The target was a bacterial TNase-like domain-containing protein.

Target sequence: MKNILFIVLLLPAINCFGEDSFRVVSVHDGDSVTVLTVEKKQIKIRLEGIDAPELKQAFGSRAKEHLSSLIMGKDVTLILKGEDLYNRTLSKILLDGQDVNLTMISDGFAWHYSKYSKDKKFAEAEAEARTKKKGLWKDQDPVAPWDYRSNQKVKK

Starting minibinder sequence: MLSYEEMKDRIVEIAEEEKGEGDEVVEESARATMDRHYRNAPPNPEYQAMTIDELEAELAEQLAAGSSQLGLVVAELLRRAKAAE

In silico complex, binder last:
Amino acid sequence: MKNILFIVLLLPAINCFGEDSFRVVSVHDGDSVTVLTVEKKQIKIRLEGIDAPELKQAFGSRAKEHLSSLIMGKDVTLILKGEDLYNRTLSKILLDGQDVNLTMISDGFAWHYSKYSKDKKFAEAEAEARTKKKGLWKDQDPVAPWDYRSNQKVKK
Amino acid sequence: MLSYEEMKDRIVEIAEEEKGEGDEVVEESARATMDRHYRNAPPNPEYQAMTIDELEAELAEQLAAGSSQLGLVVAELLRRAKAAE
């Protein structure tokens, strides 16, 4: 009986069993992960607003390793942005209040896809990462993931 | 002149073409997302002004980008297919 009263008092504050805390259980590449709910359900997450190098693209494995070093095995919160057609939830990921999507850009492990992301902090973070030659910006001629994907499909 | 169901087939085909390394299209999941999350997305004037070919190109770019506007493009394609039935 005491647990029922405490659960009711806690629900408005923290959503303690679902929406506020998800355990990162797998990192697939630099912009996709799987998290676990308190009910032990797996949710595939696509980091909204960023585009990391593909796994077989230059810097792809490093982007994956970097994201893993930031969040693997940790409890994160999600800001839901939508669903895609790859059975993934589009989200911003927060770790202790820090925007992980933004951190991937700031550290030079993902691109801001400015055509579809209007977040000025992402644009500013990318510009700064480029200037400071962070991560992938150390490469003299880095190829954007969308150009990489396009080049992989170009055949006549 | 694709039907609603044929347009969903076409959208799945585009998603398969645009998938990144390690991504997978599970057709039943993709169709469920279209029916549950995208079908009733509000009209968007920019997409309403596009041809079908332009909408398909826009869809391809947004799939690759992980864009949260994806449902608006899909909804416009589905609305046009439905209206043509």
């Amino acid at each position: 009986m005491k647990n029922i009263l405490f659960i009711v008092l806690l629900l408005p504050a923290i959503n303690c069993f679902g929406e506020d805390s998800f355990r990162v259980v797998s990192v697939h590449d630099g912009d996709s992960v799987t998290v676990l709910t308190v009910e032990k359900k797996q949710i595939k997450i696509r980091l909204e607003g960023i585009d990391a190098p593909e796994l077989k693209q230059a810097f792809g494995s490093r982007a994956k390793e970097h994201l893993s070093s930031l969040i693997m095995g940790k409890d994160v919160t999600l800001i839901l942005k939508g669903e895609d057609l790859y059975n993934r939830t589009l989200s911003k990921i927060l770790l202790d209040g820090q925007d992980v999507n933004l951190t991937m850009i700031s550290d030079g492990f993902a691109w801001h896809y400015s055509k579809y992301s209007k977040d000025k902090k992402f644009a500013e973070a990318e510009a700064e990462a480029r200037t400071k030659k962070k991560g992938l910006w150390k490469d003299q001629d880095p190829v954007a993931p969308w150009d990489y994907r396009s080049n992989q499909k170009v055949k006549k | 002149m694709l039907s609603y169901e044929e347009m969903k087939d076409r959208i799945v085909e585009i998603a398969e073409e645009e998938k990144g390394e390690g991504d997978e299209v599970v057709e039943e999941s993709a169709r469920a997302t279209m029916d549950r999350h995208y079908r009733n997305a509000p009209p968007n004037p920019e997409y309403q002004a596009m041809t079908i070919d332009e909408l398909e190109a826009e869809l391809a770019e947004q799939l690759a980008a992980g864009s949260s506007q994806l449902g608006l493009v899909v909804a416009e394609l589905l609305r046009r297919a439905k209206a043509a039935e």

All structures and outcomes described here came from computer predictions, not from experiments.

The first mutant changed the binder's Ser29 to Gln, in its second helix, where the serine had rested against the target's Asn87. The mutation was predicted to stabilize the complex and became part of the running best. Gln29 only grazed Asn87 in this model. Meanwhile, the binder's Glu21 moved away from the like-charged target Glu54 and traded its hydrogen bonds to the target's backbone for a salt bridge with Lys56. That shift may have helped, as may a longer side chain better suited to a helix than serine.

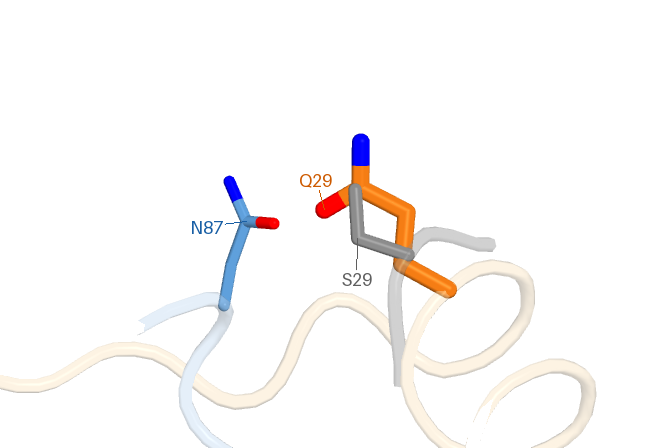
Ser29 to Gln beside Asn87, with the old side chain in gray, the new one in orange and the target in blue. In every panel, a dashed line is a polar contact in that particular model; the description keeps to bonds found in a majority of the models.

Next came Asp23 to Gln, in the loop after the binder's first helix. The aspartate had touched the target's Tyr86 and formed a salt bridge with Arg88. This mutant was expected to be a stronger binder and took over as the running best. Gln23 kept the Tyr86 contact without the salt bridge, and the binder's His37 gained a hydrogen bond to the backbone of target Glu83. An uncharged, flexible side chain may have suited the site better, since the starting model had also placed Asp23 near the target's negative Asp29.

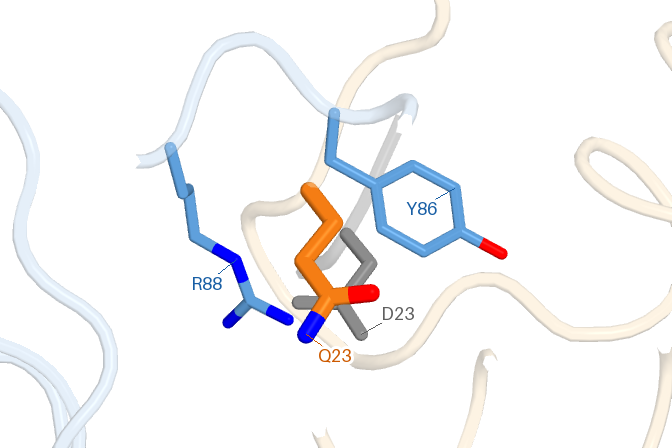
Asp23 to Gln, with the target's Tyr86 and Arg88.

Gln29 to Pro replaced a binder side chain that, in the running best, now hydrogen-bonded to the target's Asn87. The change was predicted to diminish binding and was dropped. Proline made no lasting target contact, and the second helix sat differently: Thr33 and Arg36 lost the target's Glu83 and Met34 lost Leu85, while Ala30 and Tyr38 moved in. Proline cannot donate a backbone hydrogen bond, so it probably distorted the helix.

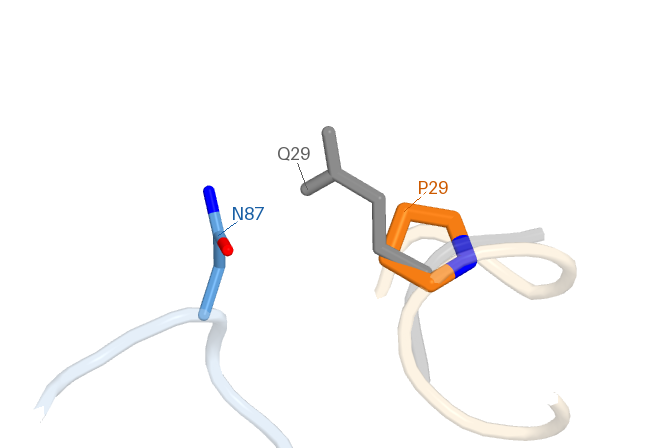
Gln29 to Pro, with the target's Asn87.

In the binder's fourth helix, Leu63 to Met altered a residue nestled against the target's Leu85 and Tyr86. Predicted binding was essentially unchanged, and leucine stayed. Methionine reached the same residues, presumably because a flexible hydrophobic chain of similar size could fill the same space.

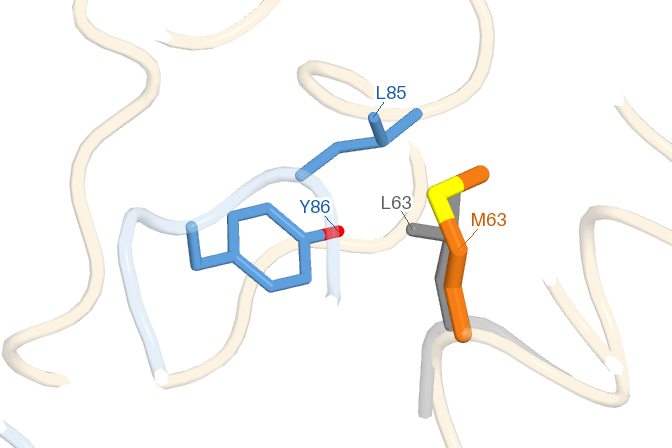
Leu63 to Met, with the target's Leu85 and Tyr86.

Earlier in that helix, Glu58 to Phe took away a carboxylate that had formed a salt bridge with the target's Lys115 and a hydrogen bond with Tyr116. The mutant was expected to bind about as well as the running best and was not adopted. Phe58 lay against Tyr116, while the binder's Glu61 and Gln62 lost their packing in this area and Glu21 drifted back toward target Glu54. The aromatic contact may have roughly offset what was lost.

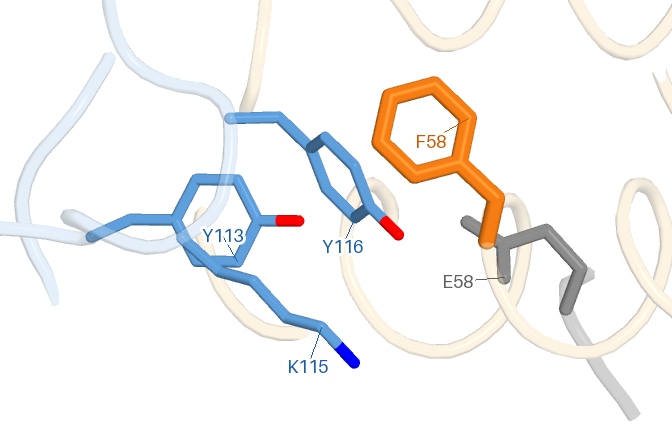
Glu58 to Phe, with the target's Tyr113, Lys115 and Tyr116.

Gln29 to Leu put a hydrophobic side chain in place of the binder's hydrogen-bond partner for target Asn87. This was predicted neither to stabilize nor to destabilize the complex, so glutamine remained. Leu29 simply leaned on Asn87. The hydrogen bond thus appeared dispensable, and what glutamine and leucine shared, a longer side chain comfortable in a helix, probably mattered more.

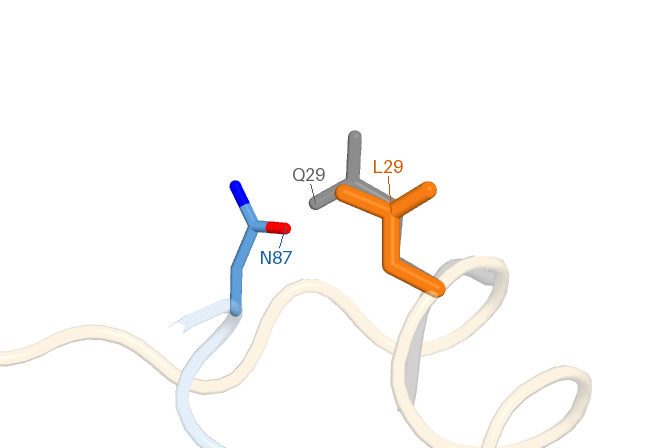
Gln29 to Leu, with the target's Asn87.

Back in the binder's loop, Gln23 to Phe changed a residue that had lain against the target's Tyr86. The mutation was predicted to destabilize the complex severely and was discarded. Phe23 contacted Arg88 instead of Tyr86. The binder's second helix shifted too, with Thr33 and His37 losing target Glu83, Met34 losing Leu85, and Ala30 and Tyr38 making contact instead. The rigid ring likely could not fit where glutamine had, disturbing the binder's seat on this target loop.

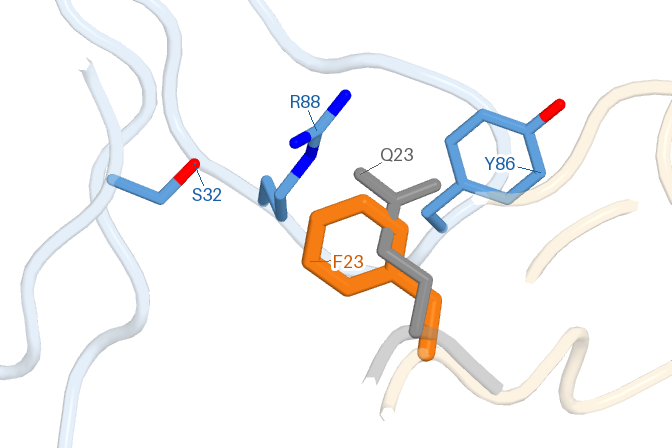
Gln23 to Phe, with the target's Ser32, Tyr86 and Arg88.

The next mutant carried Glu61 to Leu, in the binder's fourth helix. The glutamate had pressed against the target's Lys115 and Tyr116, forming a salt bridge with the former and a hydrogen bond with the latter. No clear change in binding was predicted, and the running best stood. Leu61 retained only the contact with Tyr116. As at position 58, a nonpolar surface against this tyrosine seemed about as useful as the polar bonds.

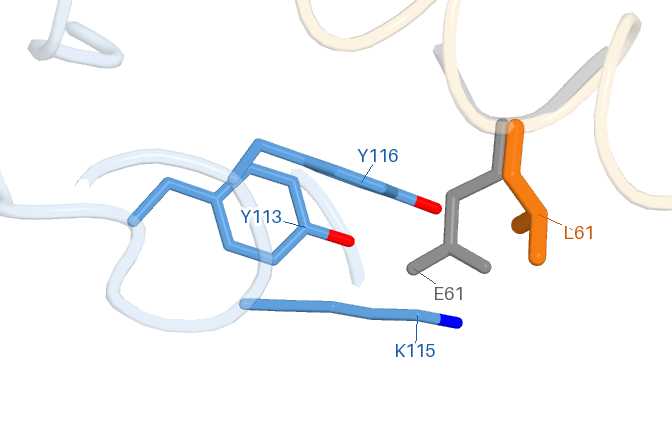
Glu61 to Leu, with the target's Tyr113, Lys115 and Tyr116.

Ala15 to Ile enlarged a residue in the binder's first helix that had touched the target's Leu85 and Tyr86 and hydrogen-bonded to Tyr86 through its backbone. The mutant was expected to be neither stronger nor weaker as a binder, and alanine was kept. Ile15 preserved these interactions, while the binder's Leu70 gained contact with Leu85 and Met34 lost it. The extra bulk apparently just redistributed the packing around that leucine.

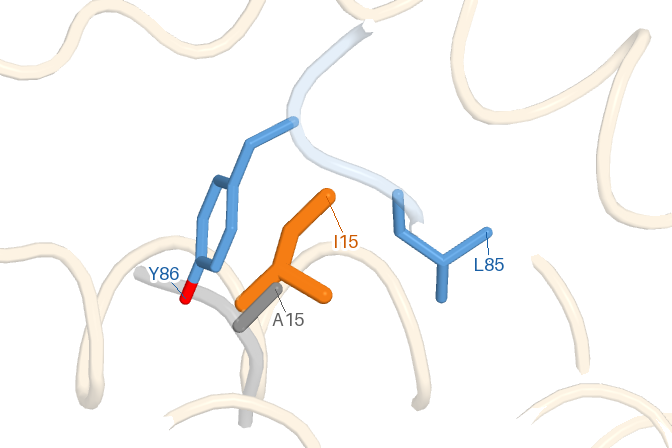
Ala15 to Ile, with the target's Leu85 and Tyr86.

Ala64 to Pro fell near the end of the binder's fourth helix, where alanine had sat against the target's Arg149. It was predicted to boost binding and joined Gln23 and Gln29 in the running best. Pro64 held the Arg149 contact and added a backbone hydrogen bond to target Arg46. The ring may have fixed the backbone in a shape that presented its carbonyl to Arg46, and a helix that was about to end may have tolerated proline more easily.

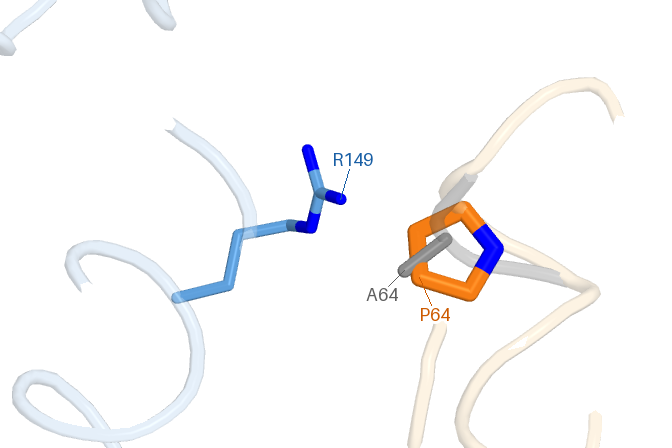
Ala64 to Pro, with the target's Arg149.

Glu21 to Asp shortened the binder loop residue that had formed a salt bridge with the target's Lys56. The predicted stability of the complex hardly moved, so the mutation was left out. Asp21 only brushed Lys56, probably for lack of reach, which suggested that the salt bridge itself contributed little.

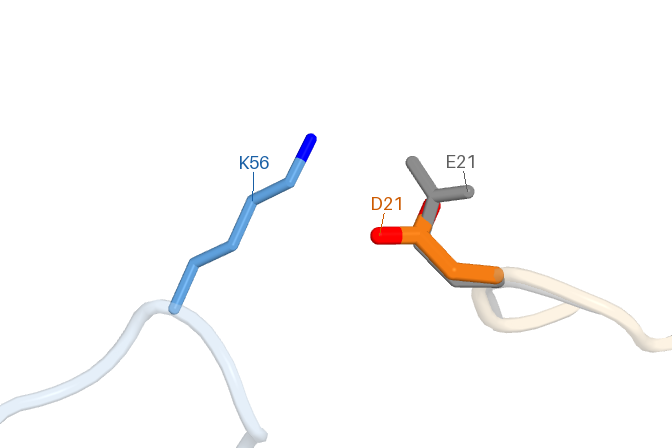
Glu21 to Asp, with the target's Lys56.

Pro64 to Asp placed a negative charge where the binder's proline had touched target Arg149 and accepted a backbone hydrogen bond from Arg46. This mutant was expected to be a weaker binder, and proline stayed. Asp64 formed salt bridges with the target's Arg149 and Lys153, but its backbone now bonded to Arg149 rather than Arg46. Farther off, the binder's Gln29, Thr33 and Met34 lost their respective contacts with Asn87, Glu83 and Leu85, as Tyr38 moved in. The new charge pairs apparently could not make up for the altered fit.

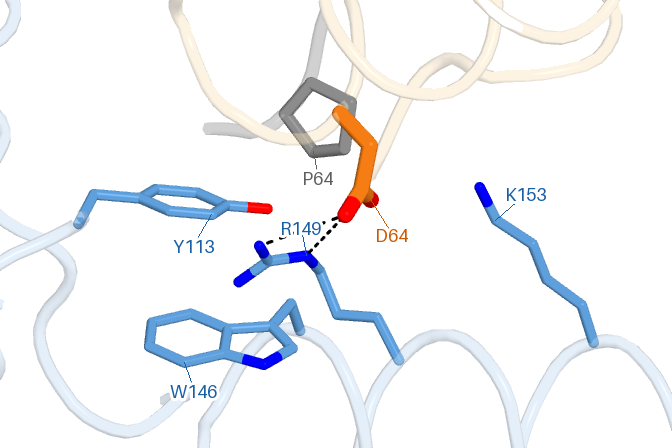
Pro64 to Asp, with the target's Tyr113, Trp146, Arg149 and Lys153.

Gln23 to Met revisited the binder loop position that rested on the target's Tyr86. Binding was predicted to stay about level, and the running best kept glutamine. Met23 made the same Tyr86 contact. Together with the aspartate and phenylalanine results, this suggested that the site favored a slender, uncharged side chain, whether polar or not.

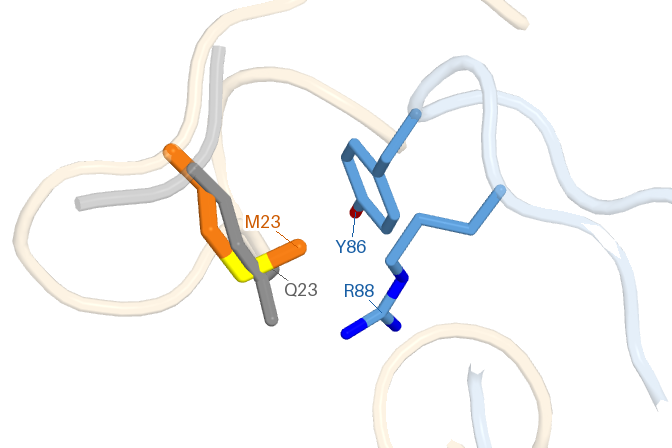
Gln23 to Met, with the target's Tyr86 and Arg88.

At the end of the binder's fourth helix came Ala65 to Leu. The alanine had contacted the target's Tyr113, and its backbone had hydrogen-bonded to Arg46. The complex was predicted to be about as stable as before, so leucine was not carried forward. Leu65 kept both interactions and also reached target Tyr116 and Trp146, while the binder's Glu61 stopped packing against Lys115. There was room among the aromatic rings, but the contacts did not explain why filling it brought no gain.

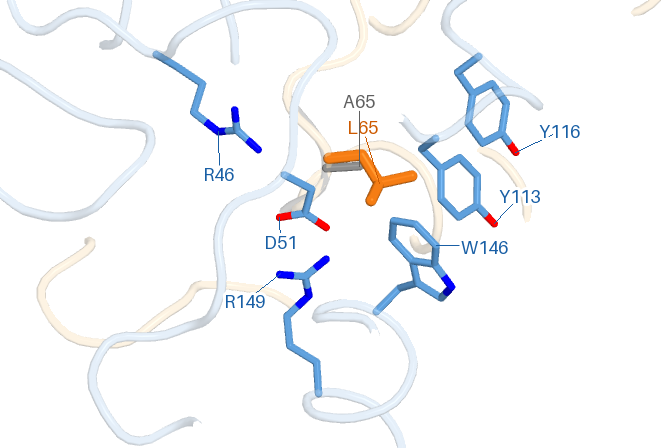
Ala65 to Leu, with the target's Arg46, Asp51, Tyr113, Tyr116, Trp146 and Arg149.

His37 to Phe, in the binder's second helix, removed a side chain that had hydrogen-bonded to the backbone of target Glu83. The expected binding strength was much the same, and histidine was retained. Phe37 lay against Glu83, and the binder's Glu61 picked up contact with target Tyr113. A ring covering this spot seemed to serve with or without the hydrogen bond.

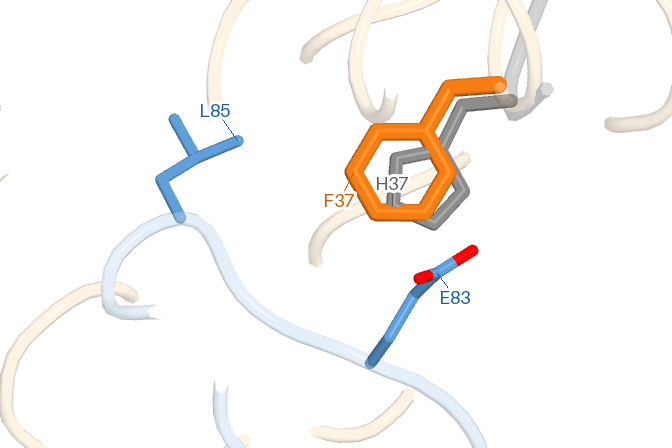
His37 to Phe, with the target's Glu83 and Leu85.

Glu24 to Leu changed a binder loop residue that had only skimmed the target's Tyr86. It was predicted neither to boost nor to diminish binding and was set aside. Leu24 was just as peripheral, probably too far from the target for its hydrophobic surface to matter. The salt bridge between binder Glu21 and target Lys56 disappeared, again at no evident cost.

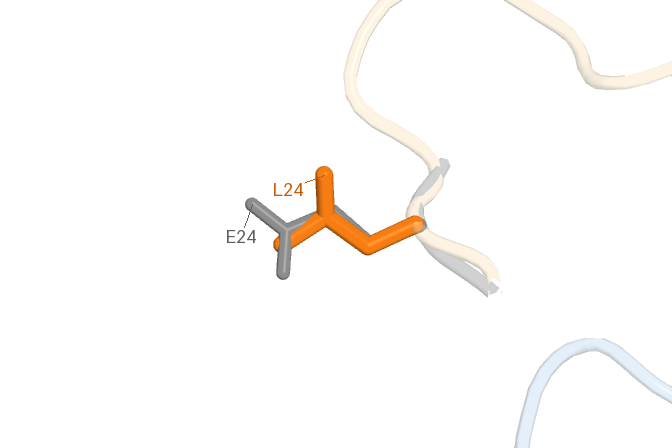
Glu24 to Leu, with no target residue near enough to be drawn.

Pro64 to Gln put a flexible polar residue at the binder position that had engaged the target's Arg46 and Arg149. The mutation was predicted to destabilize the complex and was not kept. Gln64 still touched Arg149 but lacked the backbone bond to Arg46. The binder's Glu21, Gln29 and Thr33 also lost interactions with the target, while Ala30 and Tyr38 settled onto Leu85. Aspartate and glutamine had both given up the Arg46 bond, which supported the idea that proline helped by shaping the backbone.

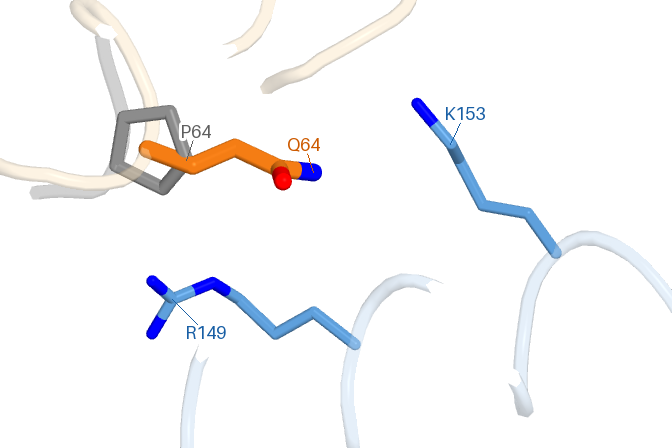
Pro64 to Gln, with the target's Arg149 and Lys153.

Leu63 to Tyr introduced an aromatic ring where the binder's leucine had fitted against the target's Leu85 and Tyr86. This mutant was expected to be a much weaker binder, and leucine remained. Tyr63 kept both contacts and added a backbone hydrogen bond to target Arg88, while the binder's Ala30 gained Leu85 and Glu58 paired with Lys115. These contacts did not account for the loss. Since methionine had been tolerated, the ring may have been too large and stiff for the space.

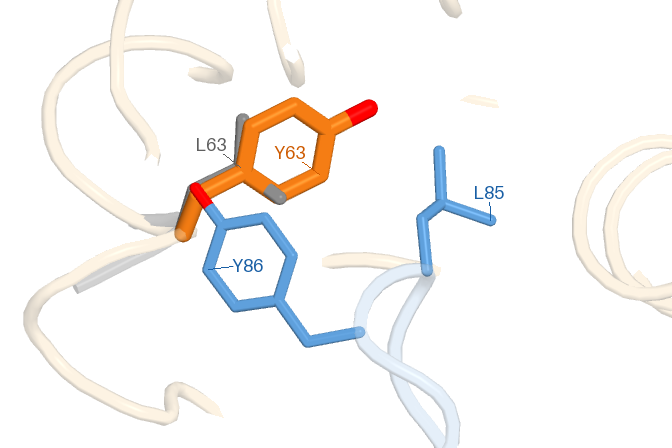
Leu63 to Tyr, with the target's Leu85 and Tyr86.

The best design overall carried Ser29 to Gln, Asp23 to Gln and Ala64 to Pro. It was expected to be a much stronger binder than the starting design, and its interface was modelled with confidence.

Final sequence: MLSYEEMKDRIVEIAEEEKGEGQEVVEEQARATMDRHYRNAPPNPEYQAMTIDELEAELAEQLPAGSSQLGLVVAELLRRAKAAE

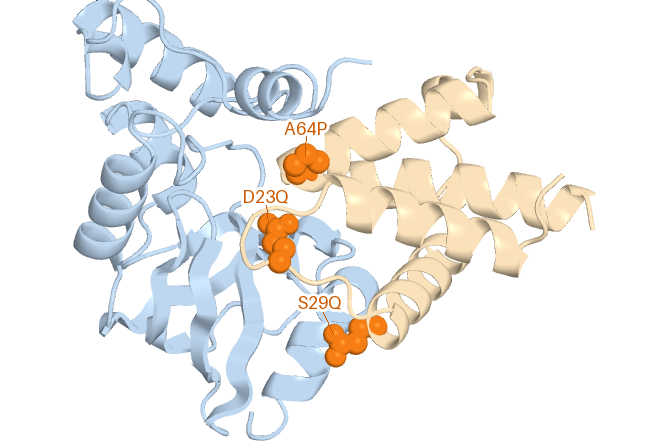
The whole final complex, with the target in pale blue, the binder in pale orange and the side chains that differ from the start as orange spheres.

Taken together, the predictions favored a binder that closely surrounded the target's Leu85 and Tyr86, using positions 15, 19, 23, 25, 33, 34 and 63. Position 63 suited a medium-sized aliphatic side chain, Leu or Met, and position 23 a flexible, uncharged one, Gln or Met. Position 15 accepted Ala or Ile. In the second helix, Gln or Leu served at position 29 beside target Asn87, while Thr33, Arg36 and either His or Phe at 37 faced Glu83.

On the other side of the interface, the predictions favored proline at binder position 64, against target Arg149, with the backbone of positions 64 and 65 bonded to Arg46. Position 65 took Ala or Leu. Positions 58 and 61 covered target Tyr116, and either could trade its glutamate for the hydrophobic residue tried there.

The changes to avoid were aromatic rings at 23 and 63, which carried the largest predicted penalties, along with proline at 29 and Asp or Gln at 64. Salt bridges were a poor guide: removing one at position 23 was predicted to help, whereas adding them at 64 came with weaker predicted binding. Close fit and a suitable backbone shape appeared to matter more to this target than extra charge or bulk.